# Substitutions in a minibinder against an SH3b domain-containing protein

The target is an SH3b domain-containing protein from Rhodobacterales.

Target sequence: MQLTTRFAALLFVLSGVSSPALASEACEVVATVAGAASVPLHAEPDESSDLLYLVPVGDIVLYPQQDMAPAQSESWLWVRHDRTQRDIWQSGIAGWLRVENVTDCG

Starting binder sequence: QLRRIALAFPRKGKPSAVLEFTVPEGASKEEIRRAVDEAAARAGDVDPDQIERAFQKLVDYLDQNPDALRVVAYFDKNGNVRFLEGPQ

Structure prediction before any mutation:
Amino acid sequence: MQLTTRFAALLFVLSGVSSPALASEACEVVATVAGAASVPLHAEPDESSDLLYLVPVGDIVLYPQQDMAPAQSESWLWVRHDRTQRDIWQSGIAGWLRVENVTDCG
Amino acid sequence: QLRRIALAFPRKGKPSAVLEFTVPEGASKEEIRRAVDEAAARAGDVDPDQIERAFQKLVDYLDQNPDALRVVAYFDKNGNVRFLEGPQ
Repeated sequence: MQLTTRFAALLFVLSGVSSPALASEACEVVATVAGAASVPLHAEPDESSDLLYLVPVGDIVLYPQQDMAPAQSESWLWVRHDRTQRDIWQSGIAGWLRVENVTDCG
Repeated sequence: QLRRIALAFPRKGKPSAVLEFTVPEGASKEEIRRAVDEAAARAGDVDPDQIERAFQKLVDYLDQNPDALRVVAYFDKNGNVRFLEGPQ
């Protein structure tokens, strides 16, 4: 259970003493359009916001606890995606995915 | 050498449609058109006017970037087509 480097550094300074489980769950990325091999990761929870990356279907993303994320949406999840998939608990870039594009969290 | 192309189309209230296909290096405009049209037929439910705009911009981009092998095109909030490097 790992935080992004950016979020982890801030949270360790603020928390100081305890290791409350700042749990992220691993979720699998899935397509919602037939034949798509990837899904868009957005800068904001809005289809028209800048695209940060195309996340390959089947990659694992981490869904962070709500107190680490911007305001939540019913349609969007604030996730972290590691492009190499080799260091998913310690590395990656955060962004927004549609809820329909993730499955099997936990 | 194959170029991997993705076109991401926003849709109101639905996940973006991502059309993915390959074309060989040096592919003609007609070959690129055919690949886009085949991908659009597989995905369905994509605005034809956006497909046409993305196609024209993609052709220009590939002509100007002969070494690009992984290309993503998307629409920004102003409706302009933007490009980035696609996933490995």

All structures and outcomes here are computed rather than measured, so read every effect on binding as a prediction.

## The binder's loops and first helix

Q: Binder loop residue Arg11 only grazes target Val33 and Glu47. What does Arg11 to Ile do?

A: The modelled interface improves greatly, and this variant becomes the reference, the best design so far and the base for the next step. Ile11 just brushes Glu47, while binder Pro87 loses contact with target Tyr53 and Leu54. These contacts do not explain the gain; a branched, nonpolar side chain may help shape the loop.

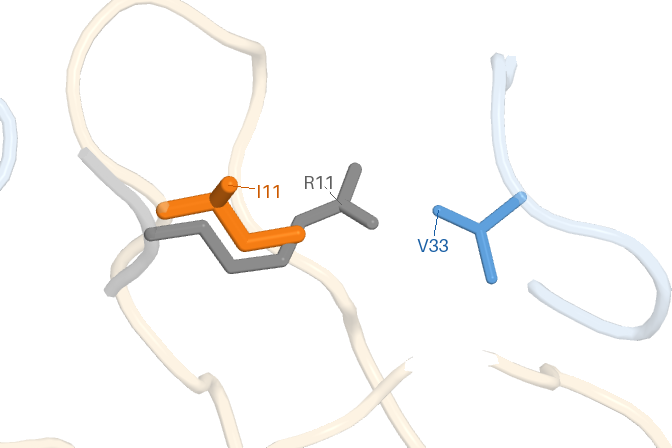
Arg11 to Ile near target Val33, with the old side chain gray, the new one orange and the target's residues blue. Each close-up shows one of several predicted models, with close polar atoms joined by dashes; the discussion ignores those that don't recur across predictions.

Q: Binder Lys77 shares a backbone-to-backbone hydrogen bond with target Ser48, and binder Gln88 has a backbone hydrogen bond to target Arg83. What follows from Lys77 to His together with Gln88 to Thr?

A: The pair scores far below the reference and is dropped. No reliable bound arrangement emerges, and this step cannot separate the two substitutions.

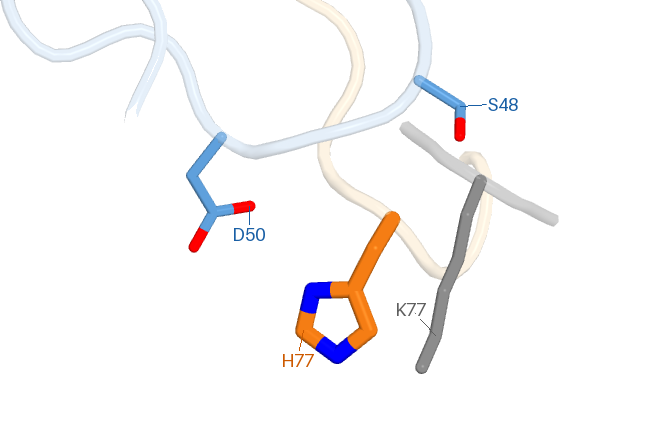
Lys77 to His, with target Ser48 and Asp50.

Q: Binder loop residue Glu25 has no lasting target contact, and Arg42, in the first helix, lightly touches target Ala34. How do Glu25 to Pro and Arg42 to Val fare together?

A: The modelled interface deteriorates, so neither is kept. Val42 rests against Ala34, and binder Leu84 gains contact with target Leu52. The added packing does not account for the decline, which might arise within the binder, where proline restricts the backbone.

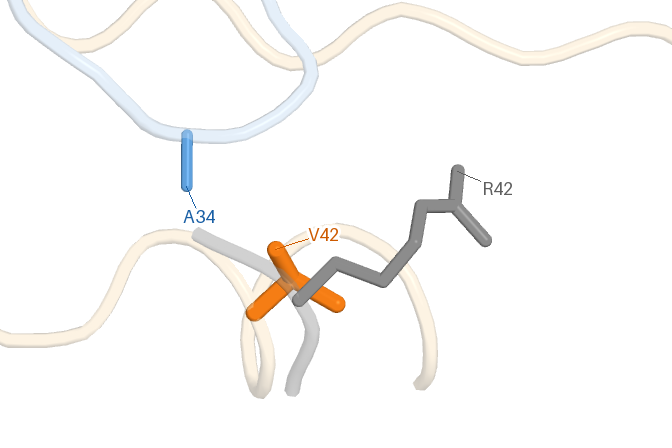
Arg42 to Val beside target Ala34.

Q: What does Gln88 to Thr do alone, at the binder's last residue, where a backbone hydrogen bond reaches target Arg83?

A: It scores far below the reference, and Gln88 stays. Thr88 lacks the Arg83 bond and only skims target Tyr53. The shorter, branched side chain may seat the chain's end differently.

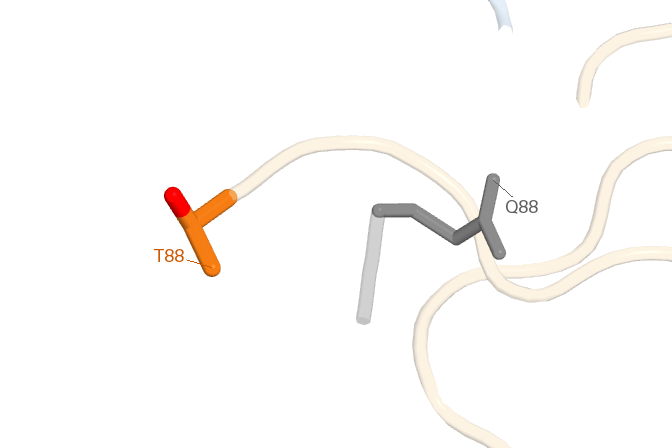
Gln88 to Thr, with the old binder laid onto the new pose and no target residue close enough to draw.

Q: Binder loop residue Pro15 lies against target Arg98 and Glu100. What comes of Pro15 to Trp?

A: The modelled interface deteriorates sharply, and proline is retained. The variant cannot be placed on the target with confidence. Tryptophan adds bulk and removes proline's backbone constraint, either of which could unsettle the loop.

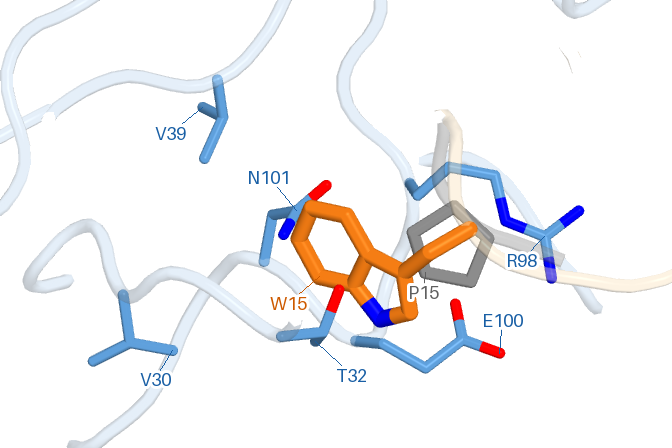
Pro15 to Trp laid onto the earlier design's pose, near target Thr32, Arg98, Glu100 and Asn101.

Q: Gly86, in the binder's terminal loop, makes no consistent target contact. How does Gly86 to Asn compare?

A: It scores above the reference and is carried forward. Asn86 has no consistent target contact either, but binder Gln88 now packs against target Arg83. Replacing a flexible glycine may steady the tail and help position its end.

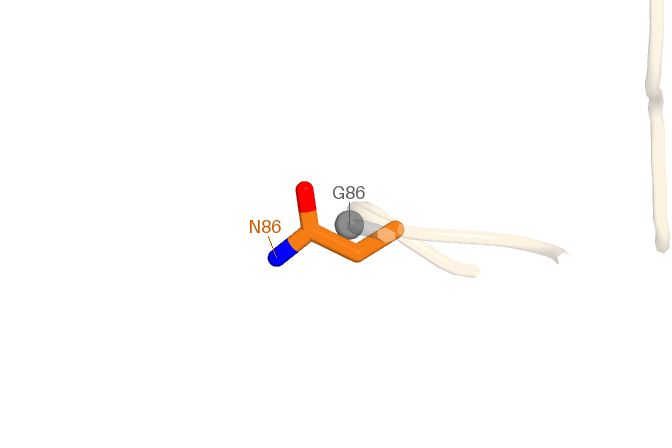
Gly86 to Asn, with no target residue near enough to show.

## Around target Ser48

Q: What happens with Lys77 to His alone, at the binder residue whose backbone bonds to that of target Ser48?

A: A large deterioration of the modelled interface follows, leaving the reference unchanged. His77 leans on Ser48 without the backbone hydrogen bond. In this setting, contact from the ring seems a poor replacement.

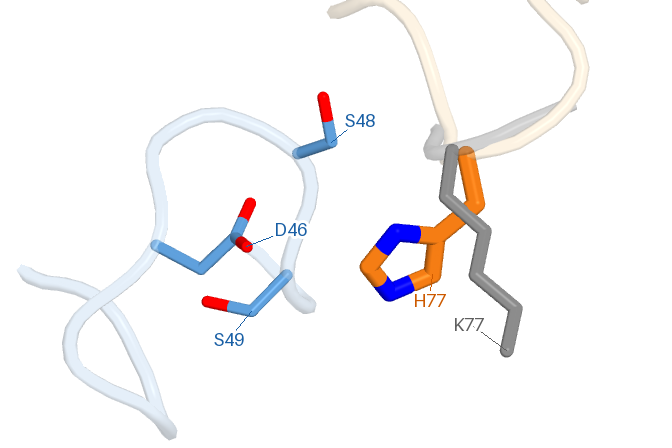
Lys77 to His among target Asp46, Ser48 and Ser49.

Q: Asp76, on the binder's third strand, makes only faint contact with target Ser48. What is the effect of Asp76 to Glu?

A: The variant scores far below the reference and is set aside. Glu76 puts its negative charge near target Asp50. Binder Ser16 gains hydrogen bonds to target Glu47, and binder Lys77 trades its Ser48 bond for a salt bridge with target Asp46. Binder Leu84 and Gln88 lose their packing on target Leu51 and Arg83, respectively. Repulsion from the longer acid plausibly shifts the binder.

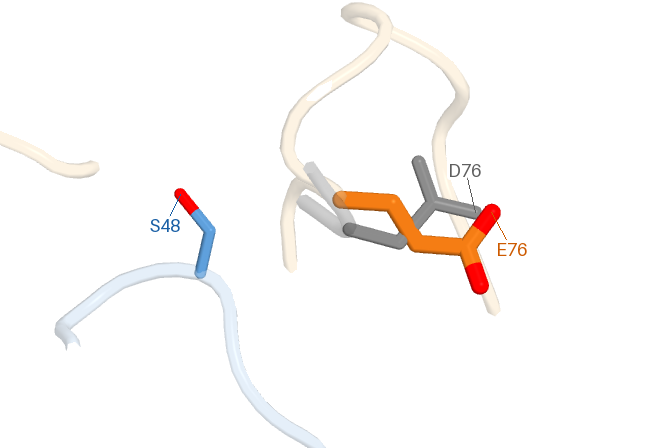
Asp76 to Glu beside target Ser48.

## Along target Thr32 to Ser38, and the binder's first loop

Q: Binder Arg42 brushes target Ala34. What does Arg42 to Val do by itself?

A: It scores about level with the reference and is not adopted. Val42 sits more snugly on Ala34, to no evident benefit. This points to Pro25 as the liability in the earlier pair, although the reference has since changed.

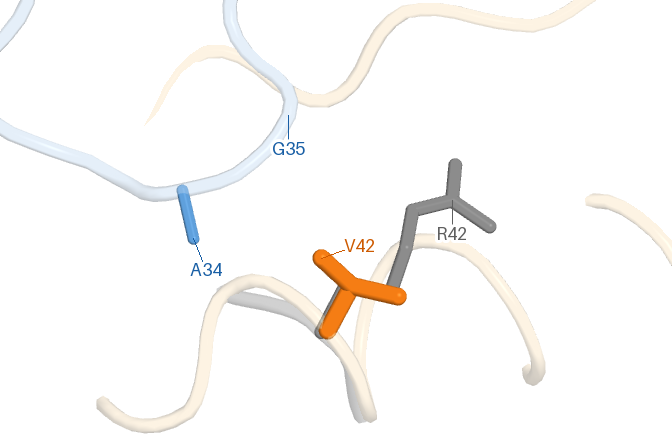
Arg42 to Val, with target Ala34 and Gly35.

Q: Binder Ile11 has just a glancing contact with target Glu47. Where does Ile11 to Ser lead?

A: The modelled interface deteriorates greatly, so Ile11 remains. There is no dependable pose to inspect. Since isoleucine outperforms both arginine and serine, its nonpolar bulk probably matters beyond the mere removal of a charge.

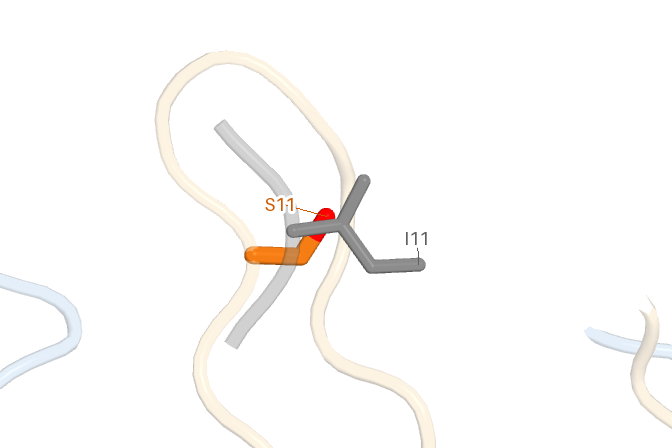
Ile11 to Ser, with no target residue within drawing range.

Q: Binder Pro15 now nestles against target Thr32, Arg98 and Glu100. How does Pro15 to Asp turn out?

A: It scores far below the reference and is discarded. Asp15 forms hydrogen bonds to target Thr32 and Asn101 but gives up the packing. Taken with the tryptophan result, this suggests that the site favors proline's compact, rigid ring.

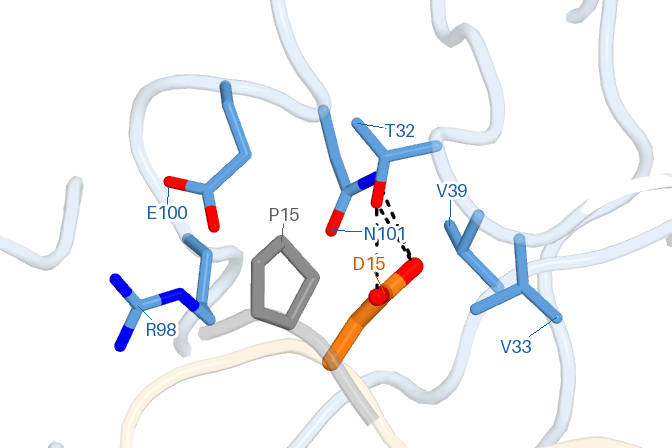
Pro15 to Asp, with target residues including Thr32, Arg98, Glu100 and Asn101.

Q: Glu20, on the binder's second strand, packs against target Ala37 and hydrogen-bonds to the Ala37 and Ser38 backbones and the Ser38 side chain. Binder loop residue Leu84 rests on target Leu51 and Tyr53. What about Glu20 to Asp with Leu84 to Ala?

A: The modelled interface deteriorates steeply, and both original residues stay. Asp20 keeps only the Ala37 backbone bond, and Ala84 has no regular target contact. Both side chains appear too short for their partners, though their shares of the loss are unknown.

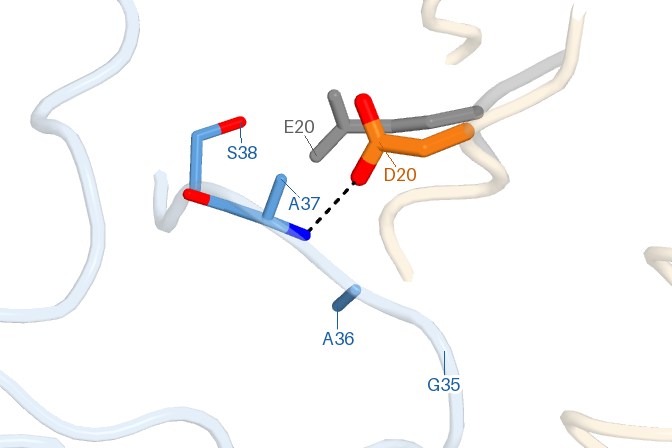
Glu20 to Asp alongside target Gly35, Ala36, Ala37 and Ser38.

Q: How does the design respond to Arg42 to Lys, where the binder's helix grazes target Ala34?

A: The modelled interface is essentially unchanged, and the reference keeps arginine. Lys42 touches Ala34 just as lightly. With arginine, valine and lysine performing alike, this position seems to contribute little.

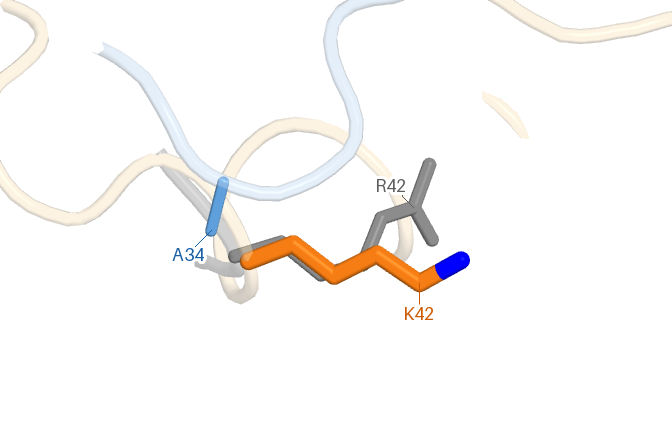
Arg42 to Lys near target Ala34.

## The binder's strands and tail

Q: Binder helix residue Ala43 skims target Val33 and Ala34, while binder Asp76 skims target Ser48. What results from Ala43 to Val plus Asp76 to Ile?

A: Together they score far below the reference, and neither goes forward. Val43 has no lasting target contact, and Ile76 only brushes target Ser48 and Asp50. Binder Ser16 gains hydrogen bonds to target Glu47, but binder Glu20 loses its packing on target Ala37 and both bonds to the target backbone. Either substitution could be displacing the second strand.

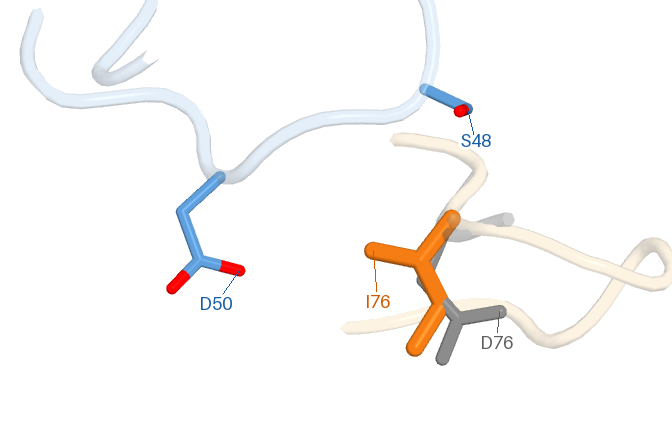
Asp76 to Ile, with target Ser48 and Asp50.

Q: Tyr74, on the binder's third strand, lies on target Asp50 and Leu51, and binder Lys77 has its backbone bond to target Ser48. What do Tyr74 to Trp and Lys77 to His do together?

A: The modelled interface improves, and both enter the reference. Trp74 keeps the packing and adds a hydrogen bond to the backbone of target Ser49, presumably through its ring NH. His77 packs against target Asp46 and Ser48, and binder Val72 gains contact with target Leu51. Because His77 alone does badly, Trp74 appears to offset its cost or help it fit. Trp74 is not tested with Lys77.

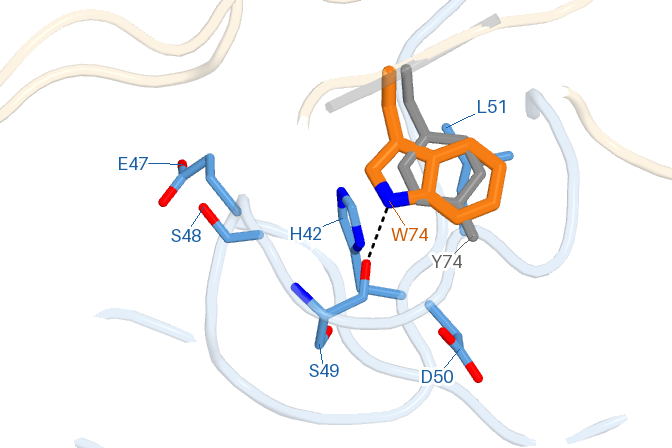
Tyr74 to Trp, with target His42 and the stretch from Glu47 to Leu51.

Q: Binder Gln88 packs against target Arg83 in this reference. What does Gln88 to Thr do here?

A: The variant scores below the reference, so glutamine is kept. Thr88 scarcely reaches Arg83. In both backgrounds, glutamine's greater length seems to help hold the tail against this arginine.

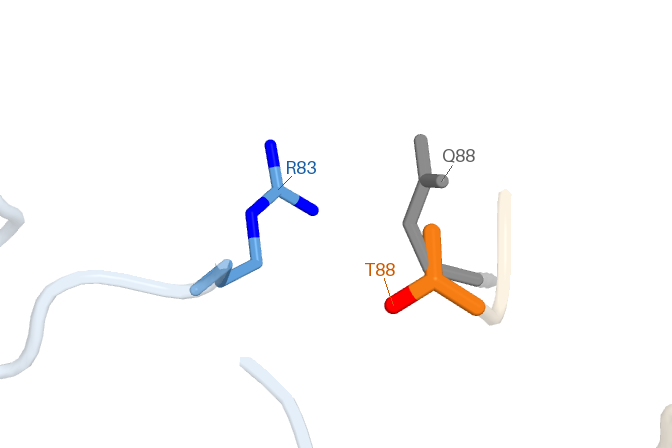
Gln88 to Thr near target Arg83.

Q: Binder Trp74 bonds to the backbone of target Ser49 and covers Asp50 and Leu51. What follows from Trp74 to His?

A: The modelled interface deteriorates severely, and Trp74 stays. The variant's placement is too uncertain to assign contacts. Histidine can also donate a hydrogen bond, but it probably offers too little nonpolar surface compared with tyrosine or tryptophan.

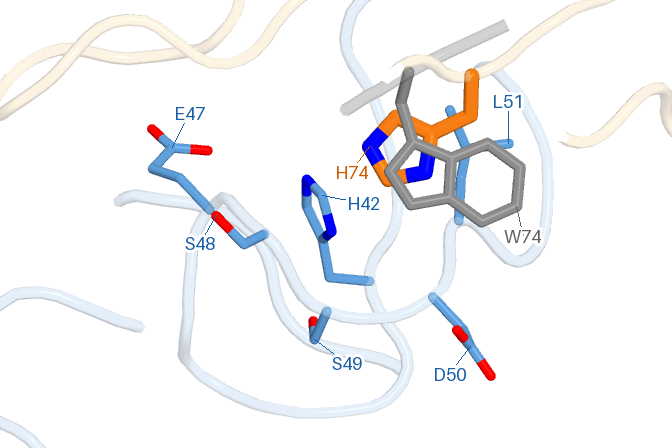
Trp74 to His, with target residues including Ser49, Asp50 and Leu51.

Q: Val18, on the binder's second strand, sits against target Pro40, and binder Asp76 lightly touches target Ser48. How do Val18 to Met and Asp76 to Thr fare?

A: This step scores far below the reference and is not kept. No trustworthy complex is predicted. Methionine might crowd Pro40, or threonine might disturb the turn after the third strand, but neither substitution is isolated.

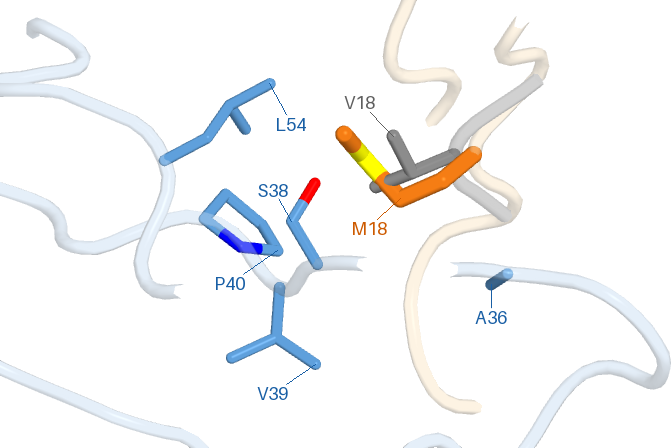
Val18 to Met laid onto the earlier design's pose, near target Ser38, Pro40 and Leu54.

## The whole interface

The best design carries Arg11 to Ile, Tyr74 to Trp, Lys77 to His and Gly86 to Asn. It scores far above the start, and its interface is confidently predicted.

Final binder sequence: QLRRIALAFPIKGKPSAVLEFTVPEGASKEEIRRAVDEAAARAGDVDPDQIERAFQKLVDYLDQNPDALRVVAWFDHNGNVRFLENPQ

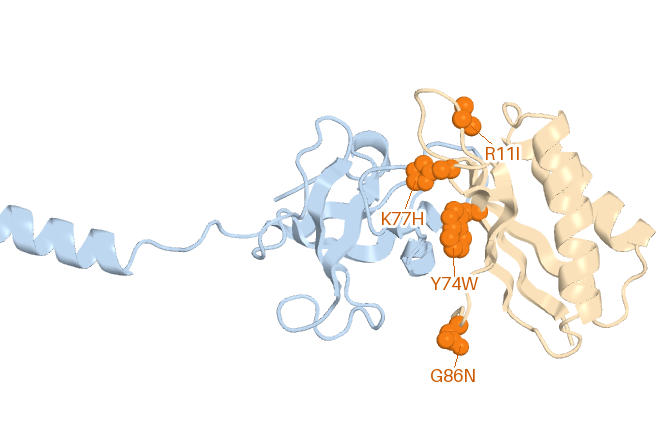
The final complex, with the target pale blue, the binder pale orange and side chains that differ from the start as orange spheres.

The predictions favor a nonpolar patch over target Leu51 to Leu54, built from binder Val72, Leu84 and a large aromatic at position 74. Tryptophan there also bonds to the target backbone, and His77 is favored only in its company. On the binder's second strand, Ala17 and Val18 cover target Val33 and Pro40, while Glu20 has the reach to hydrogen-bond with target Ser38.

In the binder's loops, the predictions favor Pro15 against target Thr32, Arg98 and Glu100, and Gln88 against target Arg83. They also favor Ile11 and Asn86 despite little or no direct contact, whereas position 42 tolerates several side chains.

The binder substitutions to avoid, as modelled, are tryptophan or aspartate at 15, arginine or serine at 11, histidine at 74, threonine at 88, and glutamate at 76, close to target Asp50. Shortening Glu20 and Leu84 together is also disfavored. Keeping Asp76 is the cautious choice, since every variant that replaces it scores far below its reference.